# Tuning a nanobody against a DUF6970 protein

The target was a DUF6970 domain-containing protein from Bacteroidota, possibly one domain of it.

Target sequence: MKPWSFITVLSLLVVISCKKEDGLPKDIPDCLRQTIETAKQNEYGIEEVVEYEYQGQIVYAHTPSSKIADAATPIYDVTCNYVCSVGGFGGPMISQCNGENFFDKAIKKRVIWTR

Starting nanobody, numbered sequentially along the chain: QVQLVESGGGLVQAGGSLRLSCAASGITSSILEMGWYRQAPGKERELVAGIFVGEGTTYYADSVKGRFTISRDNAKNTVYLQMNSLKPEDTAVYYCAAFIFGPDIRLYWGQGTQVTVSS

Computed backbone of the complex, before any changes:
Amino acid sequence: MKPWSFITVLSLLVVISCKKEDGLPKDIPDCLRQTIETAKQNEYGIEEVVEYEYQGQIVYAHTPSSKIADAATPIYDVTCNYVCSVGGFGGPMISQCNGENFFDKAIKKRVIWTR
Amino acid sequence: QVQLVESGGGLVQAGGSLRLSCAASGITSSILEMGWYRQAPGKERELVAGIFVGEGTTYYADSVKGRFTISRDNAKNTVYLQMNSLKPEDTAVYYCAAFIFGPDIRLYWGQGTQVTVSS
């Protein structure tokens, strides 16, 4: 019995079994799932949803499409309430996240969805 | 259906003042930021000023800093641009913009209002 073969098979099964039919993880908030389904209906808007740990909490960054000039990246909690944002009309260094750059302080966990 | 309607443009002598208004209607989500852009003939549209709806943080292009002031109505559906000490190089079409977020992300533009500054 070869341990590397067992690990490889187990890894594939774990990945497949952790997702719903829509290709999204089973363990995301229902409100986030709905947000992503709404985003899919548009040609562009939200480009990507990424899970982070920030200040001891799980949060979701809604990365805007590059087609939206000077866009901010809003950050939401597990109840889909607005937390803060980075960027905007004043440029990419503008922050509504306690004066700090969210991406410097947050720990990226996983990509939930990419367009 | 979101609409942005600008008003207050016109012809003014150099050194004069104008106040632009932008009224937003049809809002069913949250406005994160509102702002003013301008476009002169043969030039690209450029940021003039912006304001975050929540915390009220403001930004200005260097060329207008100290002369222009962006502000919001307490009802949070209208943004203003007070333009003082106007110069001929301020001549442009001024566009209101609103960044709206919620279940998706959208940038909305007004139709624009002409500002002409004569010597």

All structures and outcomes here were computed, with effects derived by comparing predicted interfaces rather than by measurement.

## 1. D104->S

The binder's D104, in CDR3, rested against target A39 and hydrogen-bonded to N42 and the backbone of I46. In the prediction, D104->S greatly weakened binding relative to the starting design, the first baseline. No reliable pose emerged. Serine may be too short to make the carboxylate's hydrogen bonds.

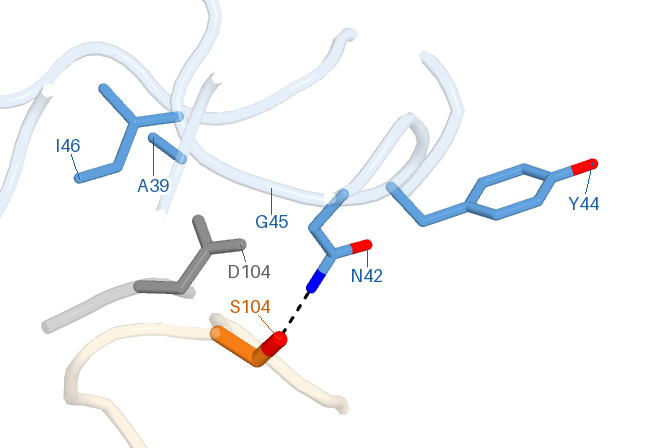
D104->S near target A39, N42 and I46, with the old side chain gray, the new one orange and target residues blue. Only one of the repeated predictions is pictured each time, with dashes for its possible hydrogen bonds; only those that persist from model to model count as bonds in the text.

## 2. Y59->N

Y59, in the binder's CDR2, lay against target loop residues G90 and I94. Y59->N likely disfavored complex formation. Asparagine still touched G90 but lost I94, suggesting that the ring's reach and nonpolar surface mattered.

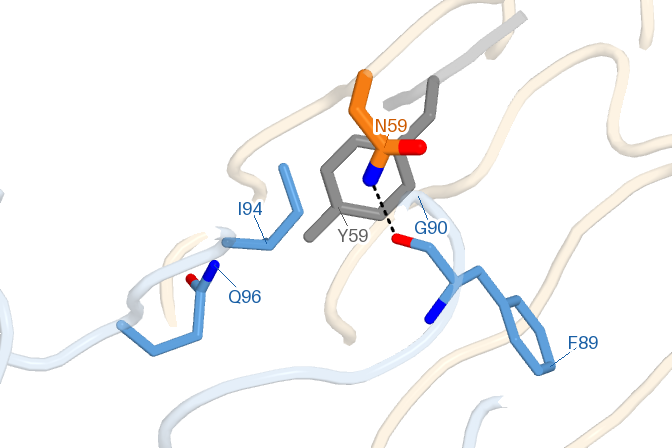
Y59->N beside target F89, G90 and I94.

## 3. I105->Y

The binder's I105, in CDR3, nestled among target I46, H62, P64, I68 and P74. Predicted affinity for the I105->Y variant went down. Tyrosine hydrogen-bonded to target H62 and Y76, and binder Y59 gained backbone hydrogen bonds, but position 105 lost touch with P64 and I68. A snug fit in this largely nonpolar pocket seemed worth more than extra polar contacts.

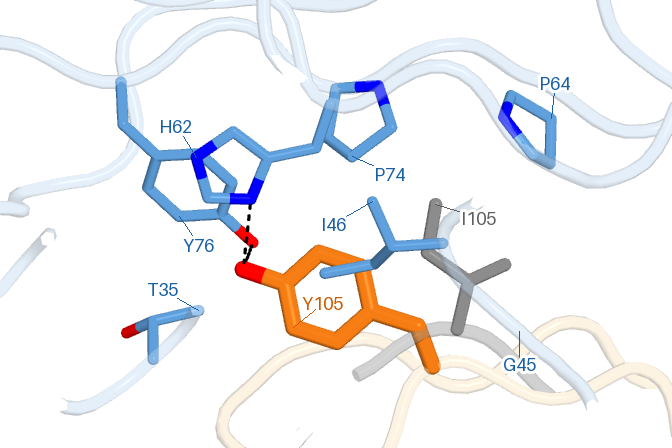
I105->Y among target I46, H62, P64, P74 and Y76.

## 4. R106->S

R106, in the binder's CDR3, had no consistent contact with the target. As modelled, R106->S sharply weakened binding and left the pose uncertain. The baseline's contacts did not explain this loss.

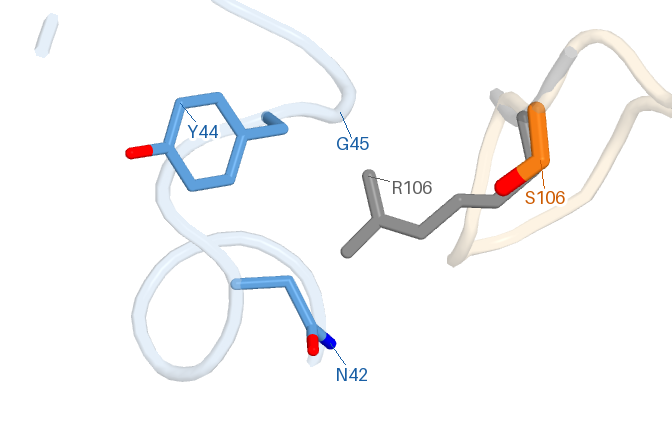
R106->S near target N42, Y44 and G45.

## 5. F52->Y

The binder's F52, in CDR2, leaned on target I94 and Q96. F52->Y was predicted to strongly disfavor complex formation, and no dependable pose was found. The only addition was a hydroxyl, which may have lacked room or a hydrogen-bonding partner.

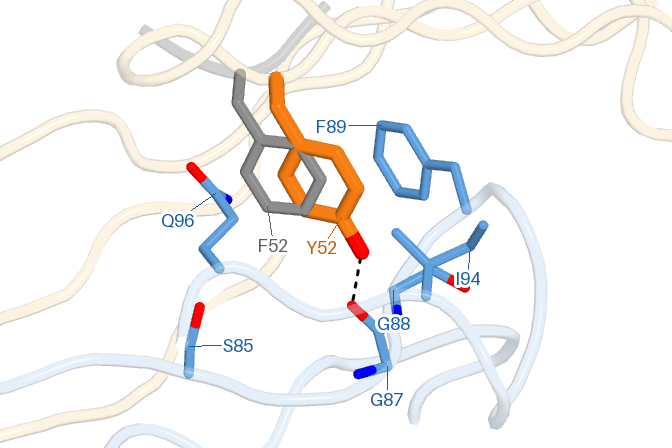
F52->Y near target G87, I94 and Q96.

## 6. F99->Y

F99, in the binder's CDR3, sat against target A71, A72 and F89. Predicted affinity for the F99->Y variant fell steeply, with no convincing placement on the target. Burying a hydroxyl among these nonpolar side chains was probably costly.

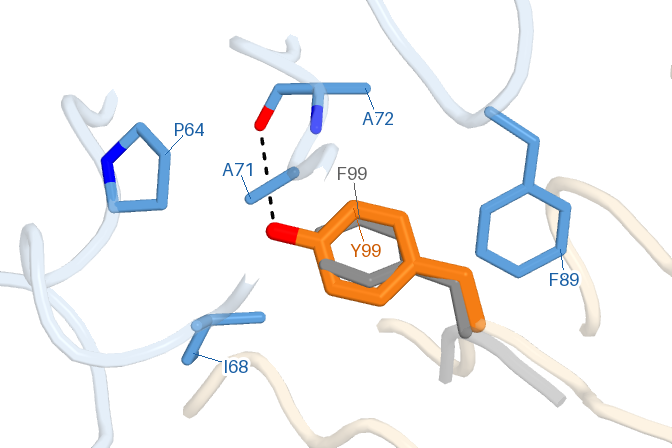
F99->Y beside target A71, A72 and F89.

## 7. A97->W

The binder's A97, at the base of CDR3, touched target F89. In the model, A97->W severely weakened binding, and the pose became unreliable. Target F89 was already surrounded by binder side chains, probably leaving no space for an indole.

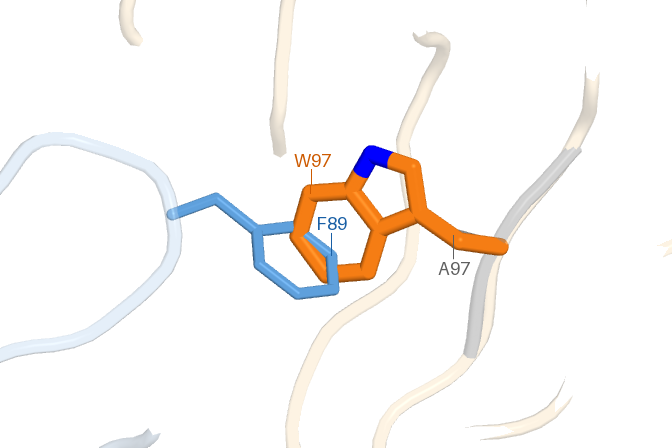
A97->W near target F89, with the variant overlaid on the baseline's pose.

## 8. R106->L

This mutant put a nonpolar side chain at the binder's R106, which had no lasting target contact. R106->L likely disfavored complex formation by a wide margin, again without a trustworthy pose. Since serine and leucine both fared badly, arginine's charge or length may have mattered in a way the contacts did not reveal.

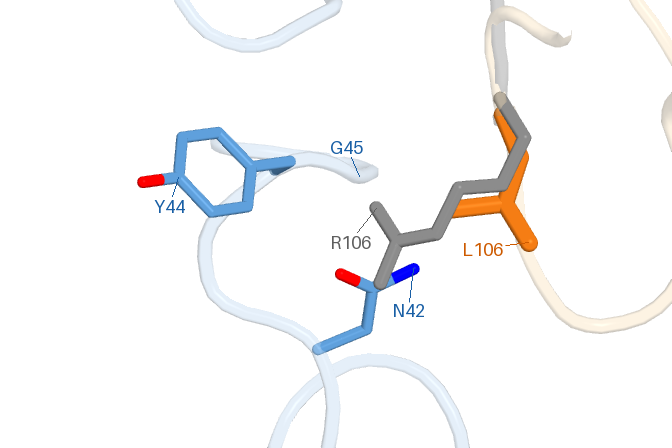
R106->L near target N42, Y44 and G45.

## 9. D104->M

Methionine replaced the binder aspartate that touched target A39 and hydrogen-bonded to N42 and the I46 backbone. Predicted affinity for the D104->M variant dropped sharply, and no clear pose formed. Together with the serine result, this suggested that the site needed the carboxylate's particular geometry and hydrogen bonding.

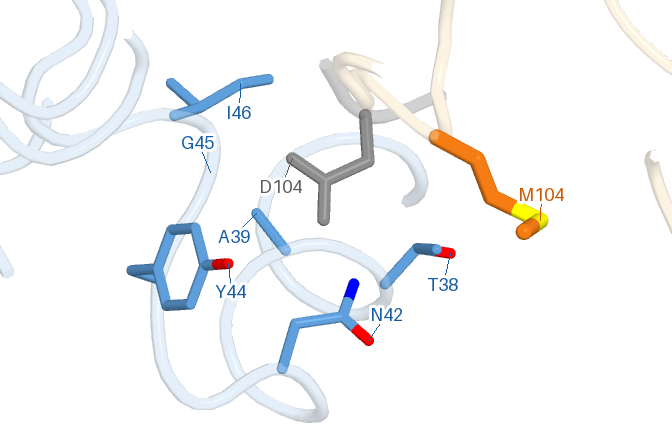
D104->M near target A39, N42 and I46, with the variant overlaid on the baseline's pose.

## 10. L107->E

L107, in the binder's CDR3, contacted target I68 and F89. In the prediction, L107->E strengthened binding, and this mutant became the baseline.

Glutamate kept I68 and let go of F89. Elsewhere, binder E33 moved its backbone hydrogen bond from target F89 to A72, F52 reached target G88, and Y59 traded target I94 for F89, while A97 lost F89. Glutamate made no consistent polar contact itself, so the benefit may have come from this wider resettling.

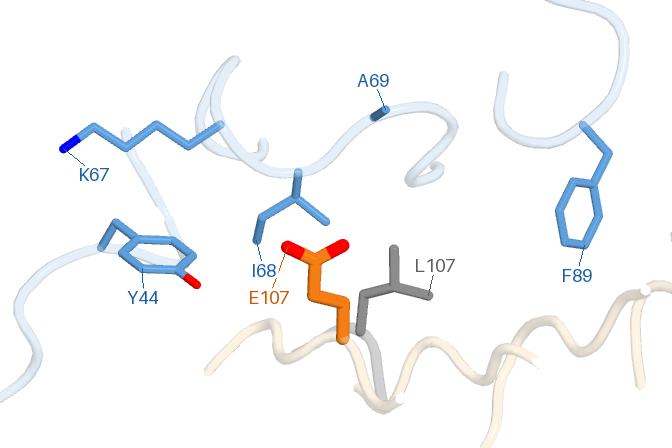
L107->E near target K67, I68 and F89.

## 11. F101->I

In the new baseline, the binder's CDR3 residue F101 touched target A72 and P74. F101->I likely favored complex formation, and it was carried forward with L107->E.

Isoleucine kept P74 and exchanged A72 for target Y82. Binder E33 and Y59 both now hydrogen-bonded to the backbone of target F89. The smaller, branched side chain may have let the binder seat better against that loop.

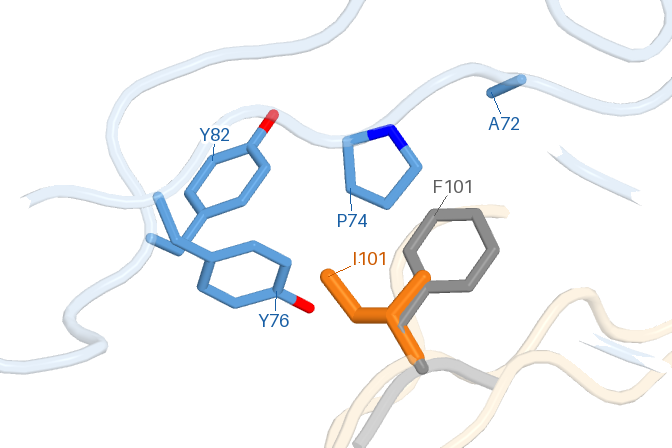
F101->I beside target A72, P74 and Y82.

## 12. L32->T

The binder's L32, in CDR1, rested on target Y82. Predicted affinity for the L32->T variant went far down. Threonine found no stable contact, the pose shifted, and binder E33 lost its hydrogen bond to target F89. Leucine's longer nonpolar side chain probably helped hold this edge in place.

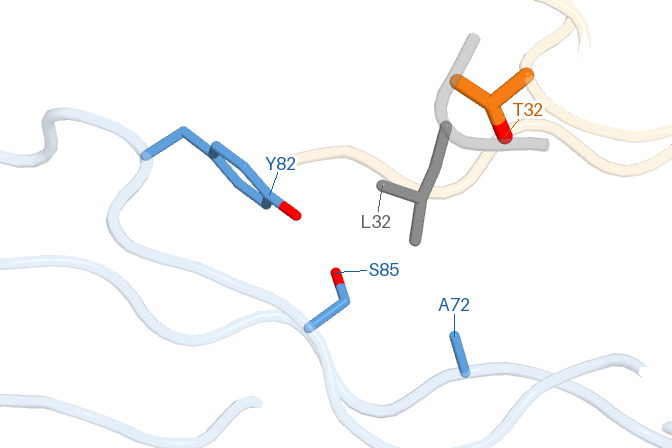
L32->T near target A72, Y82 and S85.

## 13. E33->F

E33, in the binder's CDR1, lay against target G88 and F89 and hydrogen-bonded to the F89 backbone. As computed, E33->F greatly weakened binding.

Phenylalanine still touched F89, but the binder moved, breaking hydrogen bonds from its Y37, T57 and Y59 to target D70, Q96 and F89, respectively. A bulky ring unable to replace glutamate's hydrogen bond probably unsettled the surrounding network.

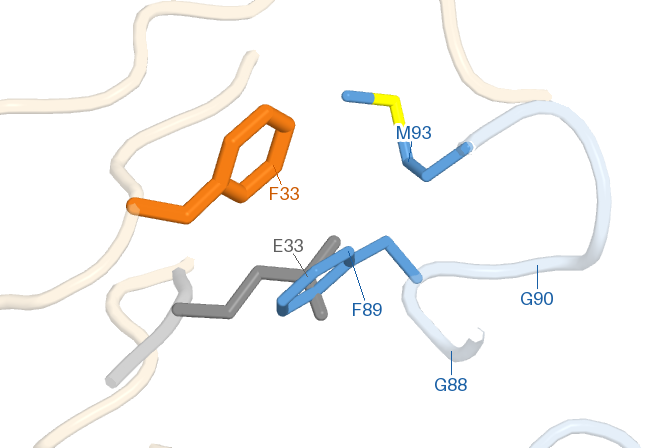
E33->F beside target G88, F89 and G90.

## 14. A97->V

The binder's A97 was back in contact with target F89 in this baseline. A97->V likely left complex formation about unchanged, and it was not kept. Valine only grazed F89. Binder L32, E33 and E55 picked up contacts, while Y59 lost its backbone hydrogen bonds. The position apparently had room for a little extra bulk, though not for tryptophan.

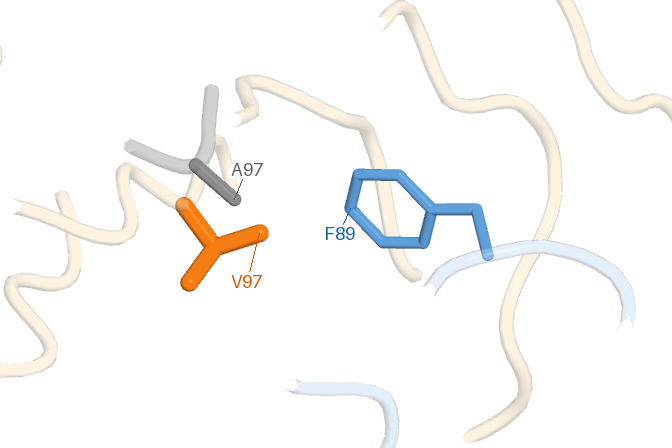
A97->V next to target F89.

## 15. I100->L

I100, in the binder's CDR3, made no consistent contact with the target. Predicted affinity for the I100->L variant went up, and the substitution joined L107->E and F101->I in the baseline. Leucine made no such contact either, so the contacts did not explain the gain. Moving the side chain's branch point may have helped CDR3 adopt its bound shape.

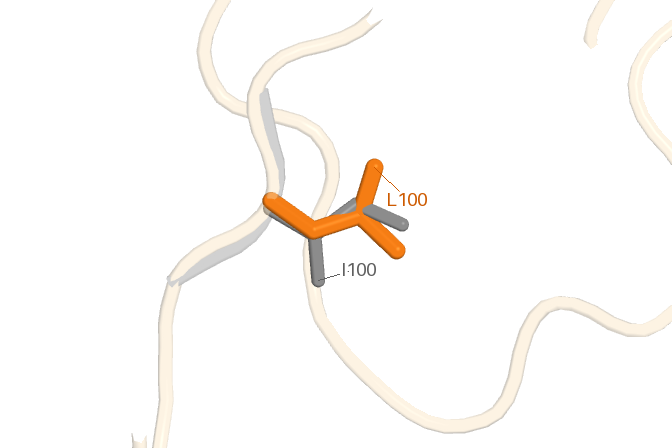
I100->L, with no target residue close enough to be drawn.

## 16. T57->F

The binder's T57, in CDR2, hydrogen-bonded to target Q96. In the model, T57->F weakened binding. The ring lay against target I94 and Q96 but could not make that hydrogen bond, and binder D104 lost its contacts with target A39 and the I46 backbone. The added nonpolar contact apparently did not repay those losses.

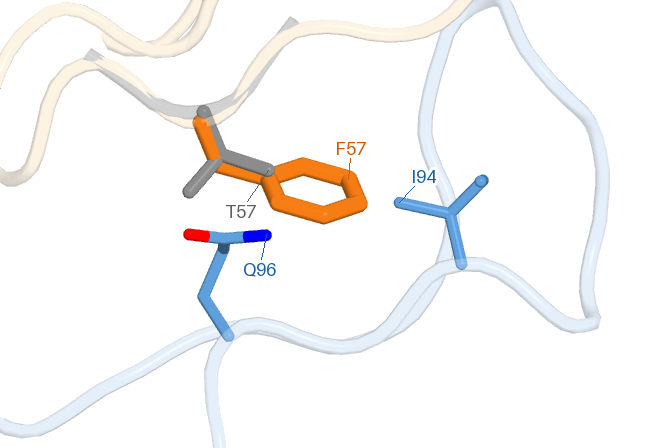
T57->F beside target I94 and Q96.

## 17. F52->Q

Glutamine replaced the binder's F52, whose ring still leaned on target I94 and Q96. F52->Q likely disfavored complex formation.

Glutamine hydrogen-bonded to the backbone of target G87 but left I94 and Q96, and the binder's nearby T57 and Y59 lost their hydrogen bonds. With tyrosine also faring poorly, this spot seemed to prefer a wholly nonpolar ring.

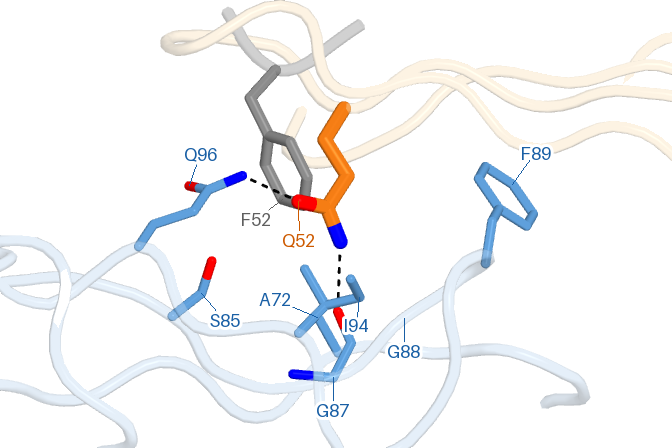
F52->Q near target G87, I94 and Q96.

## 18. E33->F

This substitution was tried again, now with I100->L in place, removing the binder glutamate that touched target G88 and hydrogen-bonded to the F89 backbone. Predicted affinity for the E33->F variant fell steeply, this time with no reliable pose. The repeat supported the idea that this spot needed a slender, polar side chain.

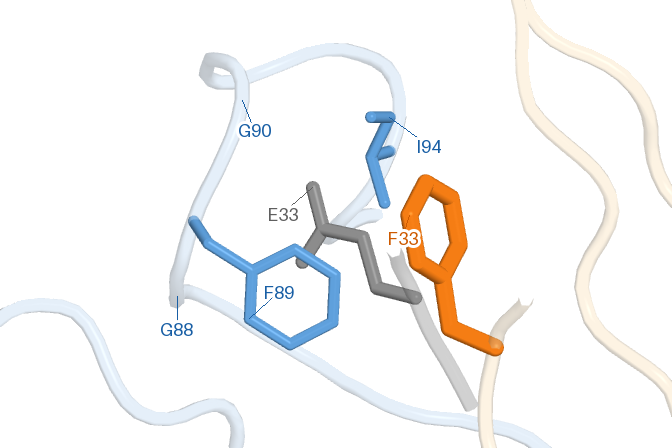
E33->F near target G88, F89 and G90.

## 19. L32->D

Aspartate replaced L32, the binder leucine resting on target Y82. In the prediction, L32->D greatly weakened binding. It hydrogen-bonded to target S85 but gave up Y82, while binder Y59 lost its backbone hydrogen bonds and A97 lost target F89. As with threonine, a shorter polar side chain seemed a poor replacement for nonpolar contact with the Y82 ring.

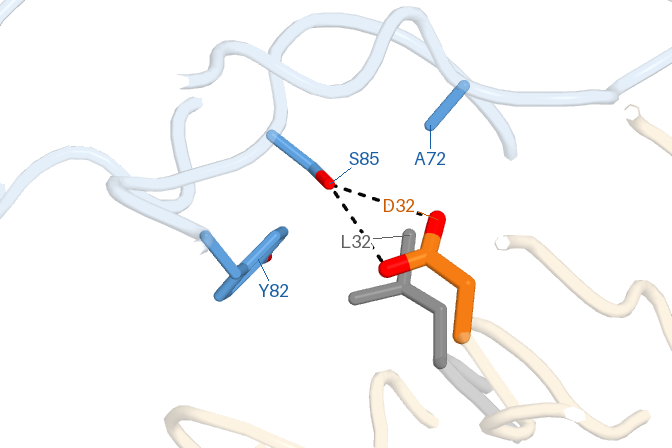
L32->D near target Y82 and S85.

## What the target wants from a binder

The best design carried I100->L + F101->I + L107->E. Its predicted binding was far better than the starting design's, and its interface was modelled with confidence.

Final sequence: QVQLVESGGGLVQAGGSLRLSCAASGITSSILEMGWYRQAPGKERELVAGIFVGEGTTYYADSVKGRFTISRDNAKNTVYLQMNSLKPEDTAVYYCAAFLIGPDIREYWGQGTQVTVSS

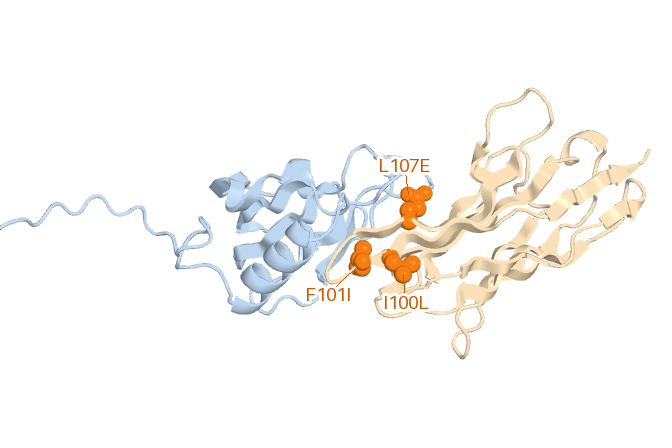
The final complex, with the target pale blue, the binder pale orange and side chains that differ from the start as orange spheres.

The predictions favored a close fit around target F89, supplied by binder Y37, L47, F99 and a small residue at 97. Binder E33 and Y59 hydrogen-bonded to that loop's backbone, Y37 to target D70, and T57 to target Q96.

Nonpolar patches were best matched by nonpolar binder residues: L32 on target Y82, F52 on target I94, I101 on target P74 and Y82, and I105 in the pocket around target I46, P64 and I68.

Near target N42, the predictions favored keeping binder D104 and R106. In the final model both met N42, with D104 hydrogen-bonded to the I46 backbone and R106 to the Y44 backbone. They also favored leucine at binder position 100 and glutamate at 107, for less evident reasons.

The predictions argued against adding hydroxyls to binder F52 or F99, placing large rings at 33, 57, 97 or 105, shortening Y59, and trading nonpolar contact at 32 or 52 for a hydrogen bond.